The target is ribosomal RNA large subunit methyltransferase H from Clostridia, or possibly one domain of it. Its binding site is a largely helical surface with adjoining loops, approached here by a 64-residue minibinder.

Target sequence: MVNVTLICVGKLKEKYLRDGCAEYIKRLQTFCKINVIEIDEVRLPDNPSAAQISACIENEGKRITAKLPSGAHLITMCIEGKPLDSVELSQTIHKVGVSGVSSFAFVIGGSYGLCEKVKEQSHLRLSMSKMTFPHQFARMMLLEQIYRAFHIINNGKYHK

Starting binder: SFIEFHRLFIAEIRSHIEALERKYGGPGNVHKMSPEDRRQYDALKAALRVFEEDLREDEAAAAQ

Modelled complex:
Amino acid sequence: MVNVTLICVGKLKEKYLRDGCAEYIKRLQTFCKINVIEIDEVRLPDNPSAAQISACIENEGKRITAKLPSGAHLITMCIEGKPLDSVELSQTIHKVGVSGVSSFAFVIGGSYGLCEKVKEQSHLRLSMSKMTFPHQFARMMLLEQIYRAFHIINNGKYHK
Amino acid sequence: SFIEFHRLFIAEIRSHIEALERKYGGPGNVHKMSPEDRRQYDALKAALRVFEEDLREDEAAAAQ
């Protein structure tokens, strides 16, 4: 059974987003052992300075690094990352799994982005969309794509 | 079913879009939205498009 760890900065403030994420997590348990870790978002004032934003990102990055599972294949969500569709993501997960990796970690940064030091640790910088979403929608969208990828790996029918 | 889940989730997104539109007097008044409300509105519209496309694909696959 593959282990999947999703590390997210921030909490889901809306009930429908919490329920939506919970539904995908429930369905993912058919395919993998999934764990979601929430990192508290650093509170910043309105119109924060560049220095305040940089310190926020760095603080979040250290806390993310502390939670990374040992030996996991690390995938970071980055606007500048590789744009993979569900089939391509499934192929990536499958290839890495066949090579003997049984643990994957996905990381979504906070509202101001993801620490570069965390991105540098990743085996893959993944882009799910060219559009910028609030990070709360990003979690739901990533879970949906992970679900589709595992469904393809295990059933081969989800996209067709 | 997962299709039914997507339909309900999409309905929730539409409800939030409509609430913002009503707050400003209708969908013709998007230009009057505060910057914060406009960012939320644009994000909801983008999410709706993605999940509607996914639902259409799922429904087409189920019909075969």

Binder helix 1 lays Phe2, Phe5 and Phe9 along the target's Tyr16 to Arg27 stretch, also reaching its Met140 and Tyr147. Binder helix 2 runs from the target's Met131 to Pro134 loop, past Phe137, Met140 and Met141, to the charged Glu144 and Arg148.

All structures and binding outcomes here come from computation, not measurement. Each candidate is compared with the reference, the best design so far, which is initially the starting binder.

## Candidate 1

Phe51→His with Asp54→Glu gives a large predicted loss. In the reference, Phe51 rests against target Met140, Met141 and Glu144, while Asp54 forms a salt bridge with target Arg148. The candidate cannot be placed reliably. Polar histidine may suit the methionines poorly, and a longer acid could add repulsion from Glu144.

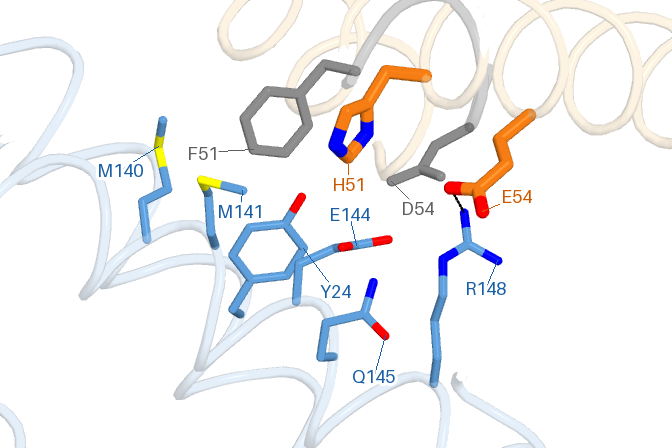
Phe51→His and Asp54→Glu near target Met140, Met141, Glu144 and Arg148, with old side chains gray, new ones orange and target residues blue. Here and below, any dashes link polar atoms that lie close in one sampled model; only those that persist from model to model count as bonds in the text.

## Candidate 2

Phe2→Leu and Phe9→Met bring a predicted loss. The original Phe2 meets target Tyr24, Arg27 and Tyr147, and Phe9 meets target Tyr16, Leu17 and Met140. The new binding geometry is uncertain. Both replacements stay hydrophobic but lack a flat ring, which may matter beside these tyrosines.

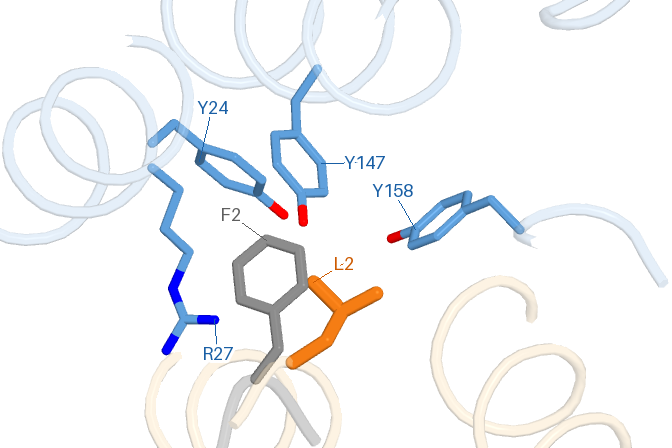
Phe2→Leu, overlaid on the reference pose, near target Tyr24, Arg27 and Tyr147.

## Candidate 3

For Phe2→Met with Phe51→Ser, the predicted loss is large. No dependable pose emerges. Flexible methionine replaces the ring beside target Tyr24 and Tyr147, and small, polar serine probably leaves bare the target methionines that Phe51 covers.

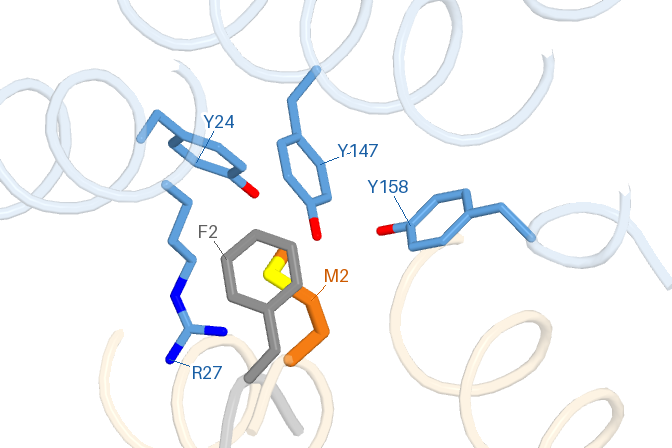
Phe2→Met, overlaid on the reference pose, near target Tyr24, Arg27 and Tyr147.

## Candidate 4

Combining Phe2→Tyr with Glu12→Val produces a large predicted loss. Tyrosine adds a hydroxyl to the ring beside target Tyr24, while valine shortens a side chain that lies against target Tyr16 and is less favorable in a helix. With the placement unresolved, contacts cannot say which matters.

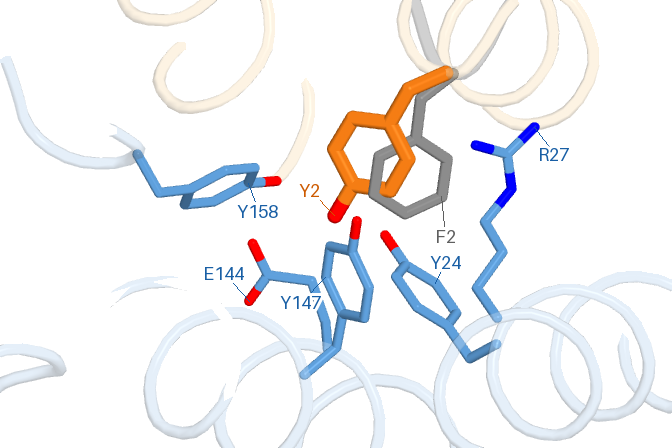
Phe2→Tyr, overlaid on the reference pose, near target Tyr24, Arg27, Glu144 and Tyr147.

## Candidate 5

Arg49→His and Phe51→Pro lead to a large predicted loss. Arg49 only grazes target Met131, whereas Phe51 sits squarely on target Met140 and Met141. The new complex is not modelled with confidence. Proline is the likelier cause, since it removes the ring and a backbone hydrogen bond within helix 2.

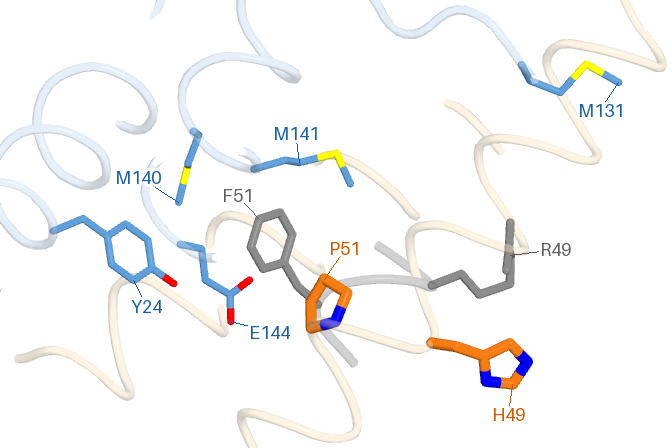
Phe51→Pro and Arg49→His near target Met131, Met140, Met141 and Glu144.

## Candidate 6

With Phe5→Leu and Ala61→Gly comes a large predicted loss. The reference's Phe5 lies over target Gly20, Glu23, Tyr24 and Met140, and Ala61 has no persistent contact. The candidate's position is uncertain. Leucine may fill the space above Gly20 less well, and glycine may loosen the end of helix 2.

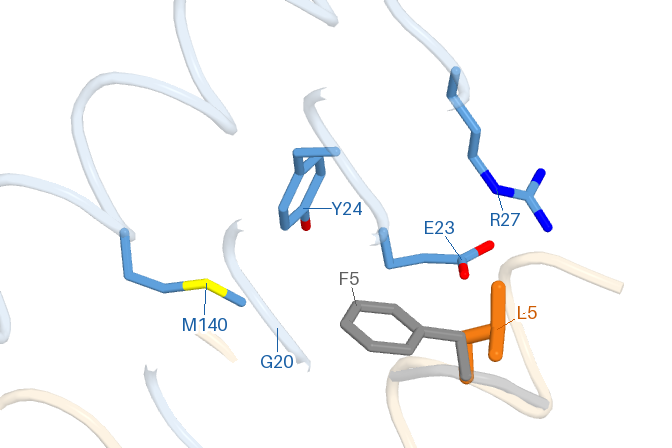
Phe5→Leu, overlaid on the reference pose, near target Gly20, Glu23, Tyr24 and Met140.

## Candidate 7

Phe51→His, now with Ala61→Thr, gives a large predicted loss. Again no reliable pose is found. Position 61 lies off the interface, so this strengthens the inference from candidate 1 that target Met140 and Met141 prefer a nonpolar ring.

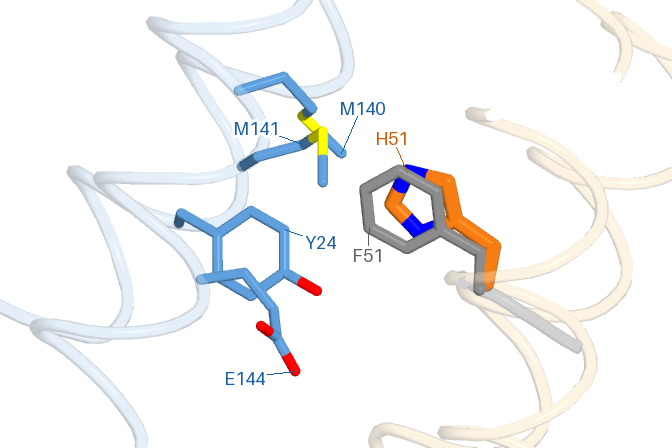
Phe51→His, overlaid on the reference pose, near target Tyr24, Met140, Met141 and Glu144.

## Candidate 8

Leu8→His with Ala46→Phe gives a large predicted gain. Ala46 touches target Met131 and Phe133, and phenylalanine keeps both while reaching Met141. Binder Phe9 also picks up target Gly20, and binder Ala43 picks up Phe133. Position 8 makes no lasting contact before or after. A ring filling the hydrophobic space beside the target loop is the natural explanation, though neither mutation is tested alone. Both carry forward in the new reference.

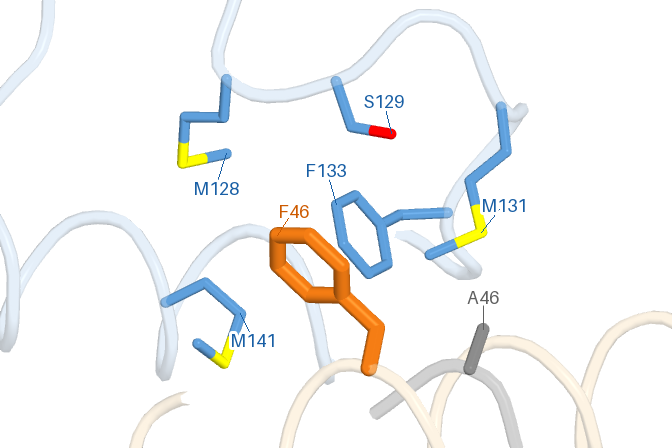
Ala46→Phe near target Met128, Met131, Phe133 and Met141.

## Candidate 9

Phe2→Trp, Val50→Ala and Phe51→Leu together yield a large predicted loss. Tryptophan retains the contacts with target Glu23, Tyr24, Arg27 and Tyr147. Ala50, however, only skims the target Met141 and Glu144 that valine covers, and Leu51 loses these and Met140, just brushing Tyr24. Thinner packing along helix 2 probably outweighs new contacts from binder Asp42 to target Met131 and binder Glu57 to target Arg148.

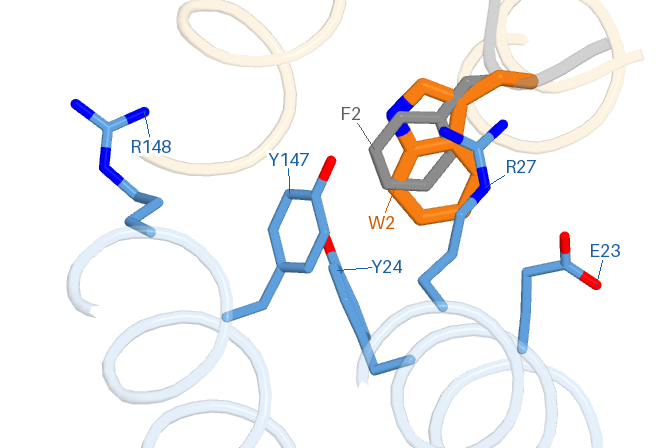
Phe2→Trp near target Glu23, Tyr24, Arg27 and Tyr147.

## Candidate 10

Phe2→His and Ile13→Met result in a large predicted loss. Histidine keeps target Tyr24 and Tyr147 but lets go of Glu23 and Arg27. Position 13 remains marginal, grazing target Tyr16 and now Met140. Binder His6 and Glu57 gain polar links to target Glu144 and Arg148, respectively, but binder Ala43 and Val50 lose some packing and Asp54 its hydrogen bond to target Tyr24. The added polar links appear not to compensate.

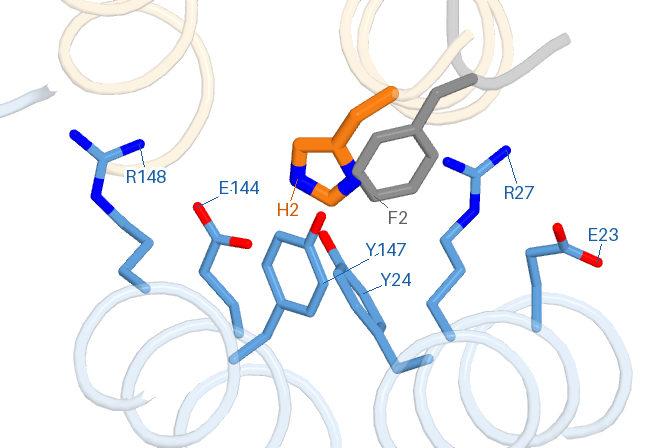
Phe2→His near target Glu23, Tyr24, Arg27 and Tyr147.

## Candidate 11

For Ala47→Val with Glu57→Arg, the result is a predicted loss. Valine adds target Phe137 to alanine's contact with Met141. Glu57 only brushes target Arg148, while arginine lies against target Lys160 and hydrogen bonds to its backbone. Binder Val50 loses target Glu144. These contacts leave the result largely unexplained, though branched valine may crowd the interface and arginine brings positive charge near Arg148.

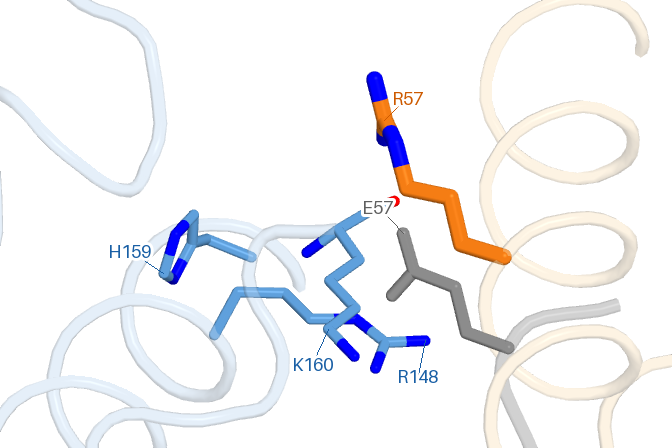
Glu57→Arg near target Arg148, His159 and Lys160.

## Candidate 12

Phe2→Tyr, Phe5→Asn and Asp54→Trp give a large predicted loss. Both original rings rest on target Glu23 and Tyr24, and Asp54 links to target Tyr24 and Arg148. The candidate has no trustworthy placement. Asparagine offers little hydrophobic surface, and bulky tryptophan cannot form the salt bridge, so several causes are plausible.

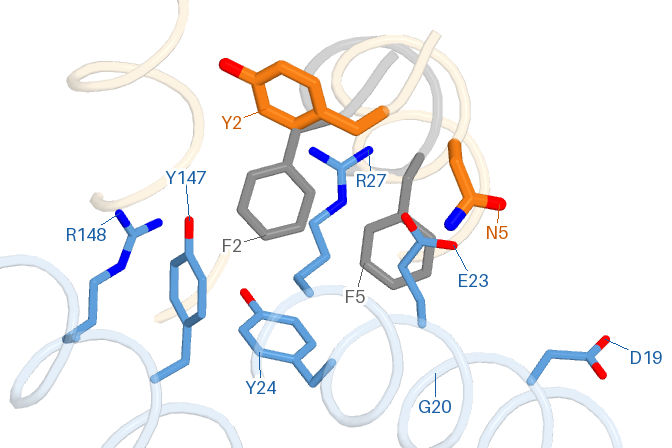
Phe2→Tyr and Phe5→Asn, overlaid on the reference pose, near target Gly20, Glu23, Tyr24 and Arg27.

## Candidate 13

Gln40→Glu, Glu53→Gln and Asp58→Glu give a predicted gain. Position 40 still only skims target Pro134 and Phe137, and position 53 stays out of regular contact. Position 58 gives up its salt bridge to target Arg148, and binder Glu57 forms one instead. That bridge also appears in candidates 9 and 10, so it guarantees nothing, and the contacts do not clearly explain the gain. All three mutations carry forward in the new reference.

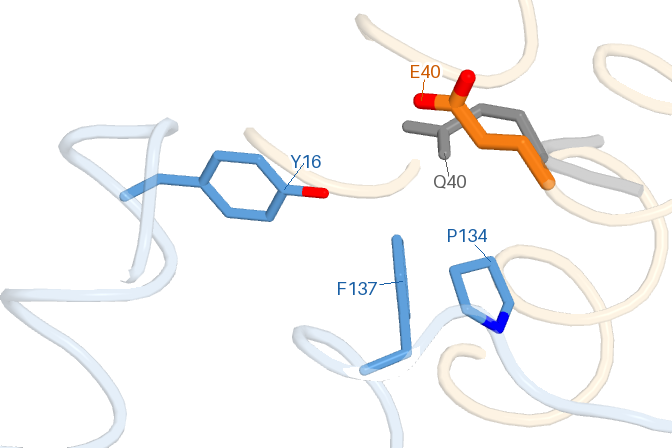
Gln40→Glu near target Tyr16, Pro134 and Phe137.

## Candidate 14

A large predicted loss follows Phe2→Ile, Phe9→Ile and Leu44→Phe. Ile2 keeps target Glu23 but loses Tyr24, Arg27 and Tyr147. Ile9 keeps target Met140 but loses Tyr16 and Gly20. Phe44 meets target Phe137 just as leucine does. Binder Phe5 trades target Tyr24 for Asp19, and binder Glu58 pairs with target Arg27. Compact, branched side chains seem unable to span the surface the helix 1 rings cover.

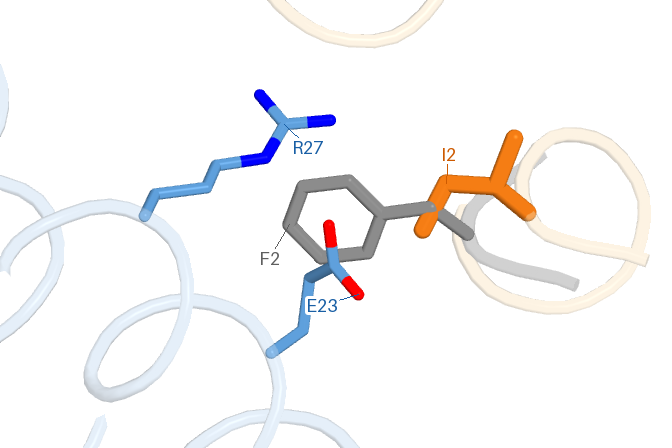
Phe2→Ile near target Glu23 and Arg27, with the earlier binder overlaid on the new pose.

## Candidate 15

Phe2→Tyr with Leu44→Met brings a large predicted loss. Tyrosine hydrogen bonds to target Tyr24 and still meets Arg27, but gives up packing against Glu23, Tyr24 and Tyr147. Met44 preserves the contact with target Phe137, while binder Asp54 no longer rests on target Glu144. The hydroxyl may pull the ring out of its seat, a poor trade for a hydrogen bond.

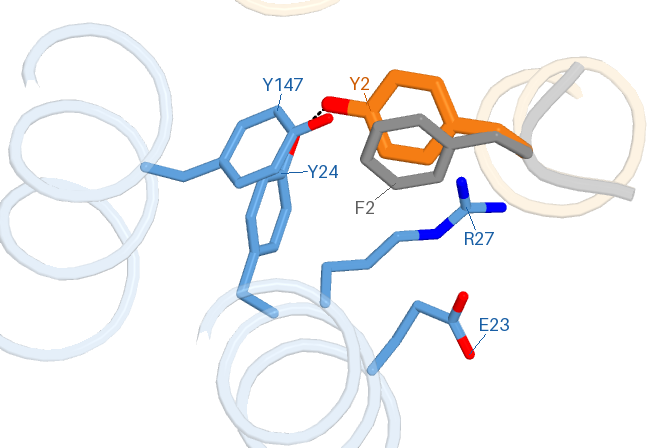
Phe2→Tyr near target Glu23, Tyr24, Arg27 and Tyr147.

## Candidate 16

Phe2→Glu and Leu44→Thr produce a large predicted loss. Glu2 retains only target Arg27, while Thr44 still touches target Phe137. Binder Phe5 slips off target Gly20 and Tyr24, and binder Phe46 off Met141. Binder Glu12 gains a salt bridge to target Lys15 but nears target Asp19, and binder Glu40 nears target Glu14. Reduced packing and these like-charge encounters may both contribute.

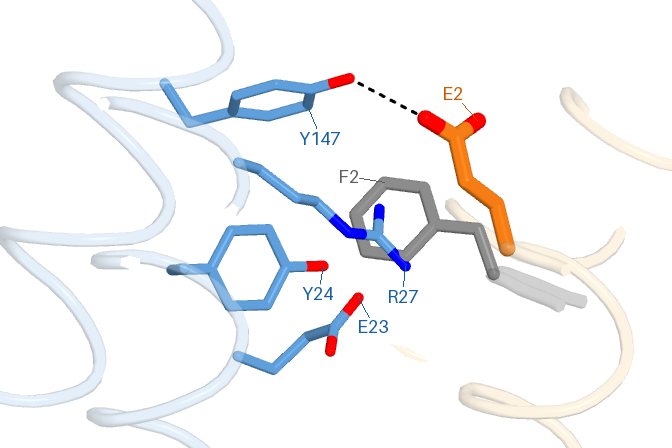
Phe2→Glu near target Glu23, Tyr24, Arg27 and Tyr147.

## Candidate 17

With Phe9→Leu, Arg39→Glu and Ala43→Lys, the predicted loss is large. Leu9 holds target Met140 but not Tyr16 or Gly20. Arg39 lies along target Thr132 and Pro134, whereas glutamate just grazes Thr132. Lys43 hydrogen bonds to the Thr132 backbone and keeps target Phe133 and Pro134, but loses Phe137. Binder Phe46 also leaves target Met131, suggesting that long, charged lysine fits poorly beside this hydrophobic loop.

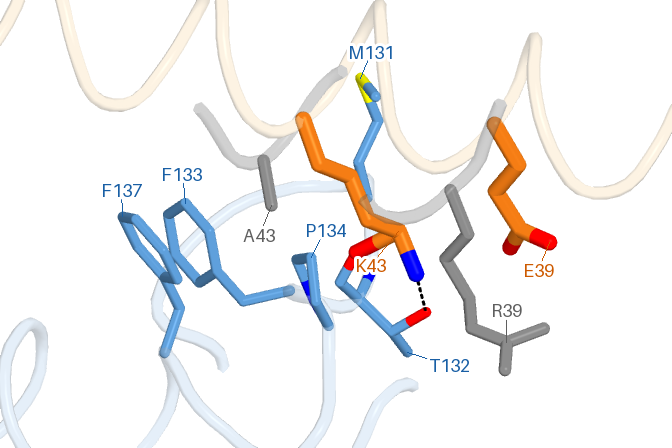
Ala43→Lys and Arg39→Glu near target Thr132, Phe133, Pro134 and Phe137.

## Candidate 18

Ser1→Asp and Glu12→Gln leave predicted binding essentially unchanged. Position 1 only brushes target Arg27 either way, and glutamine lies against target Tyr16 as glutamate does. That contact probably depends more on shape than on charge. The reference is kept.

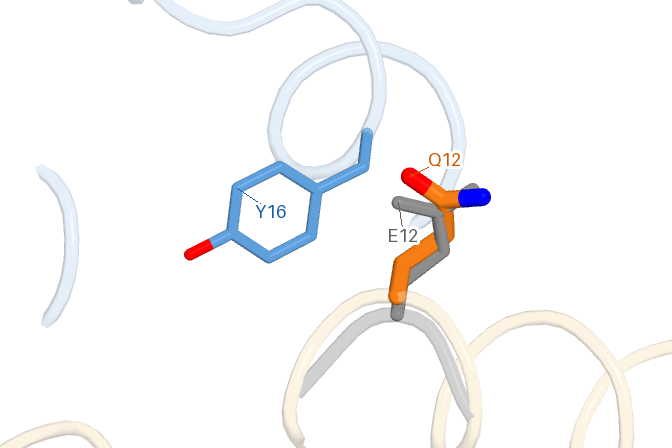
Glu12→Gln beside target Tyr16.

## Candidate 19

Phe9→Ala, Arg39→Glu and Asp54→Asn give a large predicted loss. Ala9 keeps only target Met140, and Glu39 leaves target Thr132 and Pro134 to skim Lys130 and Met131. Asn54 hydrogen bonds to target Glu144 and Arg148, relieving a like-charge pairing but giving up the salt bridge and the bond to Tyr24. The binder shifts, with its Phe5 and His8 moving onto target Tyr16, perhaps into space the Phe9 ring vacates, while its Phe2 loses target Tyr147.

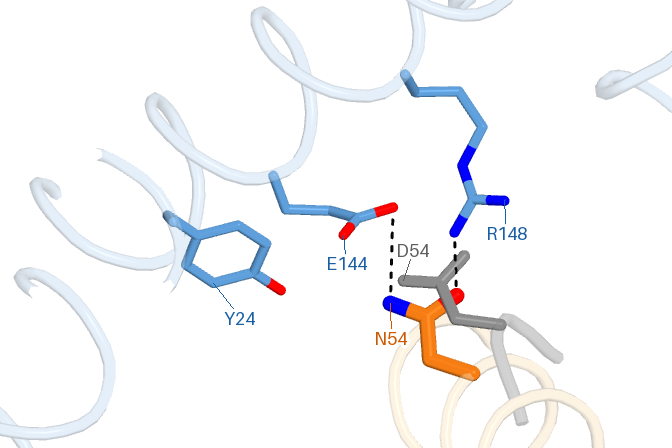
Asp54→Asn near target Tyr24, Glu144 and Arg148.

## The final design

Candidate 13 is the best overall, with a confidently modelled interface and a large predicted gain over the start. It carries Leu8→His, Gln40→Glu, Ala46→Phe, Glu53→Gln and Asp58→Glu.

Final binder: SFIEFHRHFIAEIRSHIEALERKYGGPGNVHKMSPEDRREYDALKFALRVFEQDLREEEAAAAQ

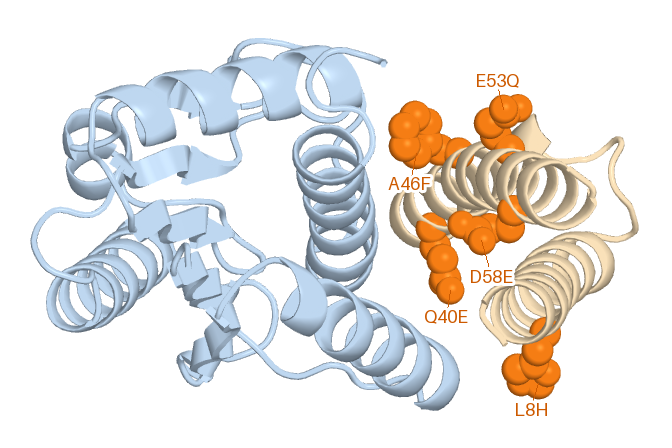
The final complex, with the target pale blue, the binder pale orange and side chains that differ from the start as orange spheres.

## What the target wants

Every candidate combines mutations, so preferences at single positions are inferences. The predictions chiefly favor phenylalanines. On helix 1, Phe2 meets target Tyr24, Arg27 and Tyr147, Phe5 covers target Gly20 and Glu23, and Phe9 spans target Tyr16 to Met140. On helix 2, Phe51 covers target Met140 and Met141, and Phe46 fits among target Met131, Phe133 and Met141. Every candidate replacing Phe2, Phe5, Phe9 or Phe51 shows a predicted loss, even those introducing another aromatic residue.

Around these rings, the predictions favor small alanines at binder positions 43 and 47, hydrophobic Leu44 and Val50, and Arg39 along the target loop. On the polar side, they favor binder His6 and Asp54 hydrogen bonding to target Tyr24, with Asp54 and Glu57 facing target Arg148. Binder positions 1 and 12 appear to tolerate modest polar changes.

The predictions argue against shrinking the rings or making them polar, putting proline within helix 2, and trading broad hydrophobic packing for an extra hydrogen bond or salt bridge.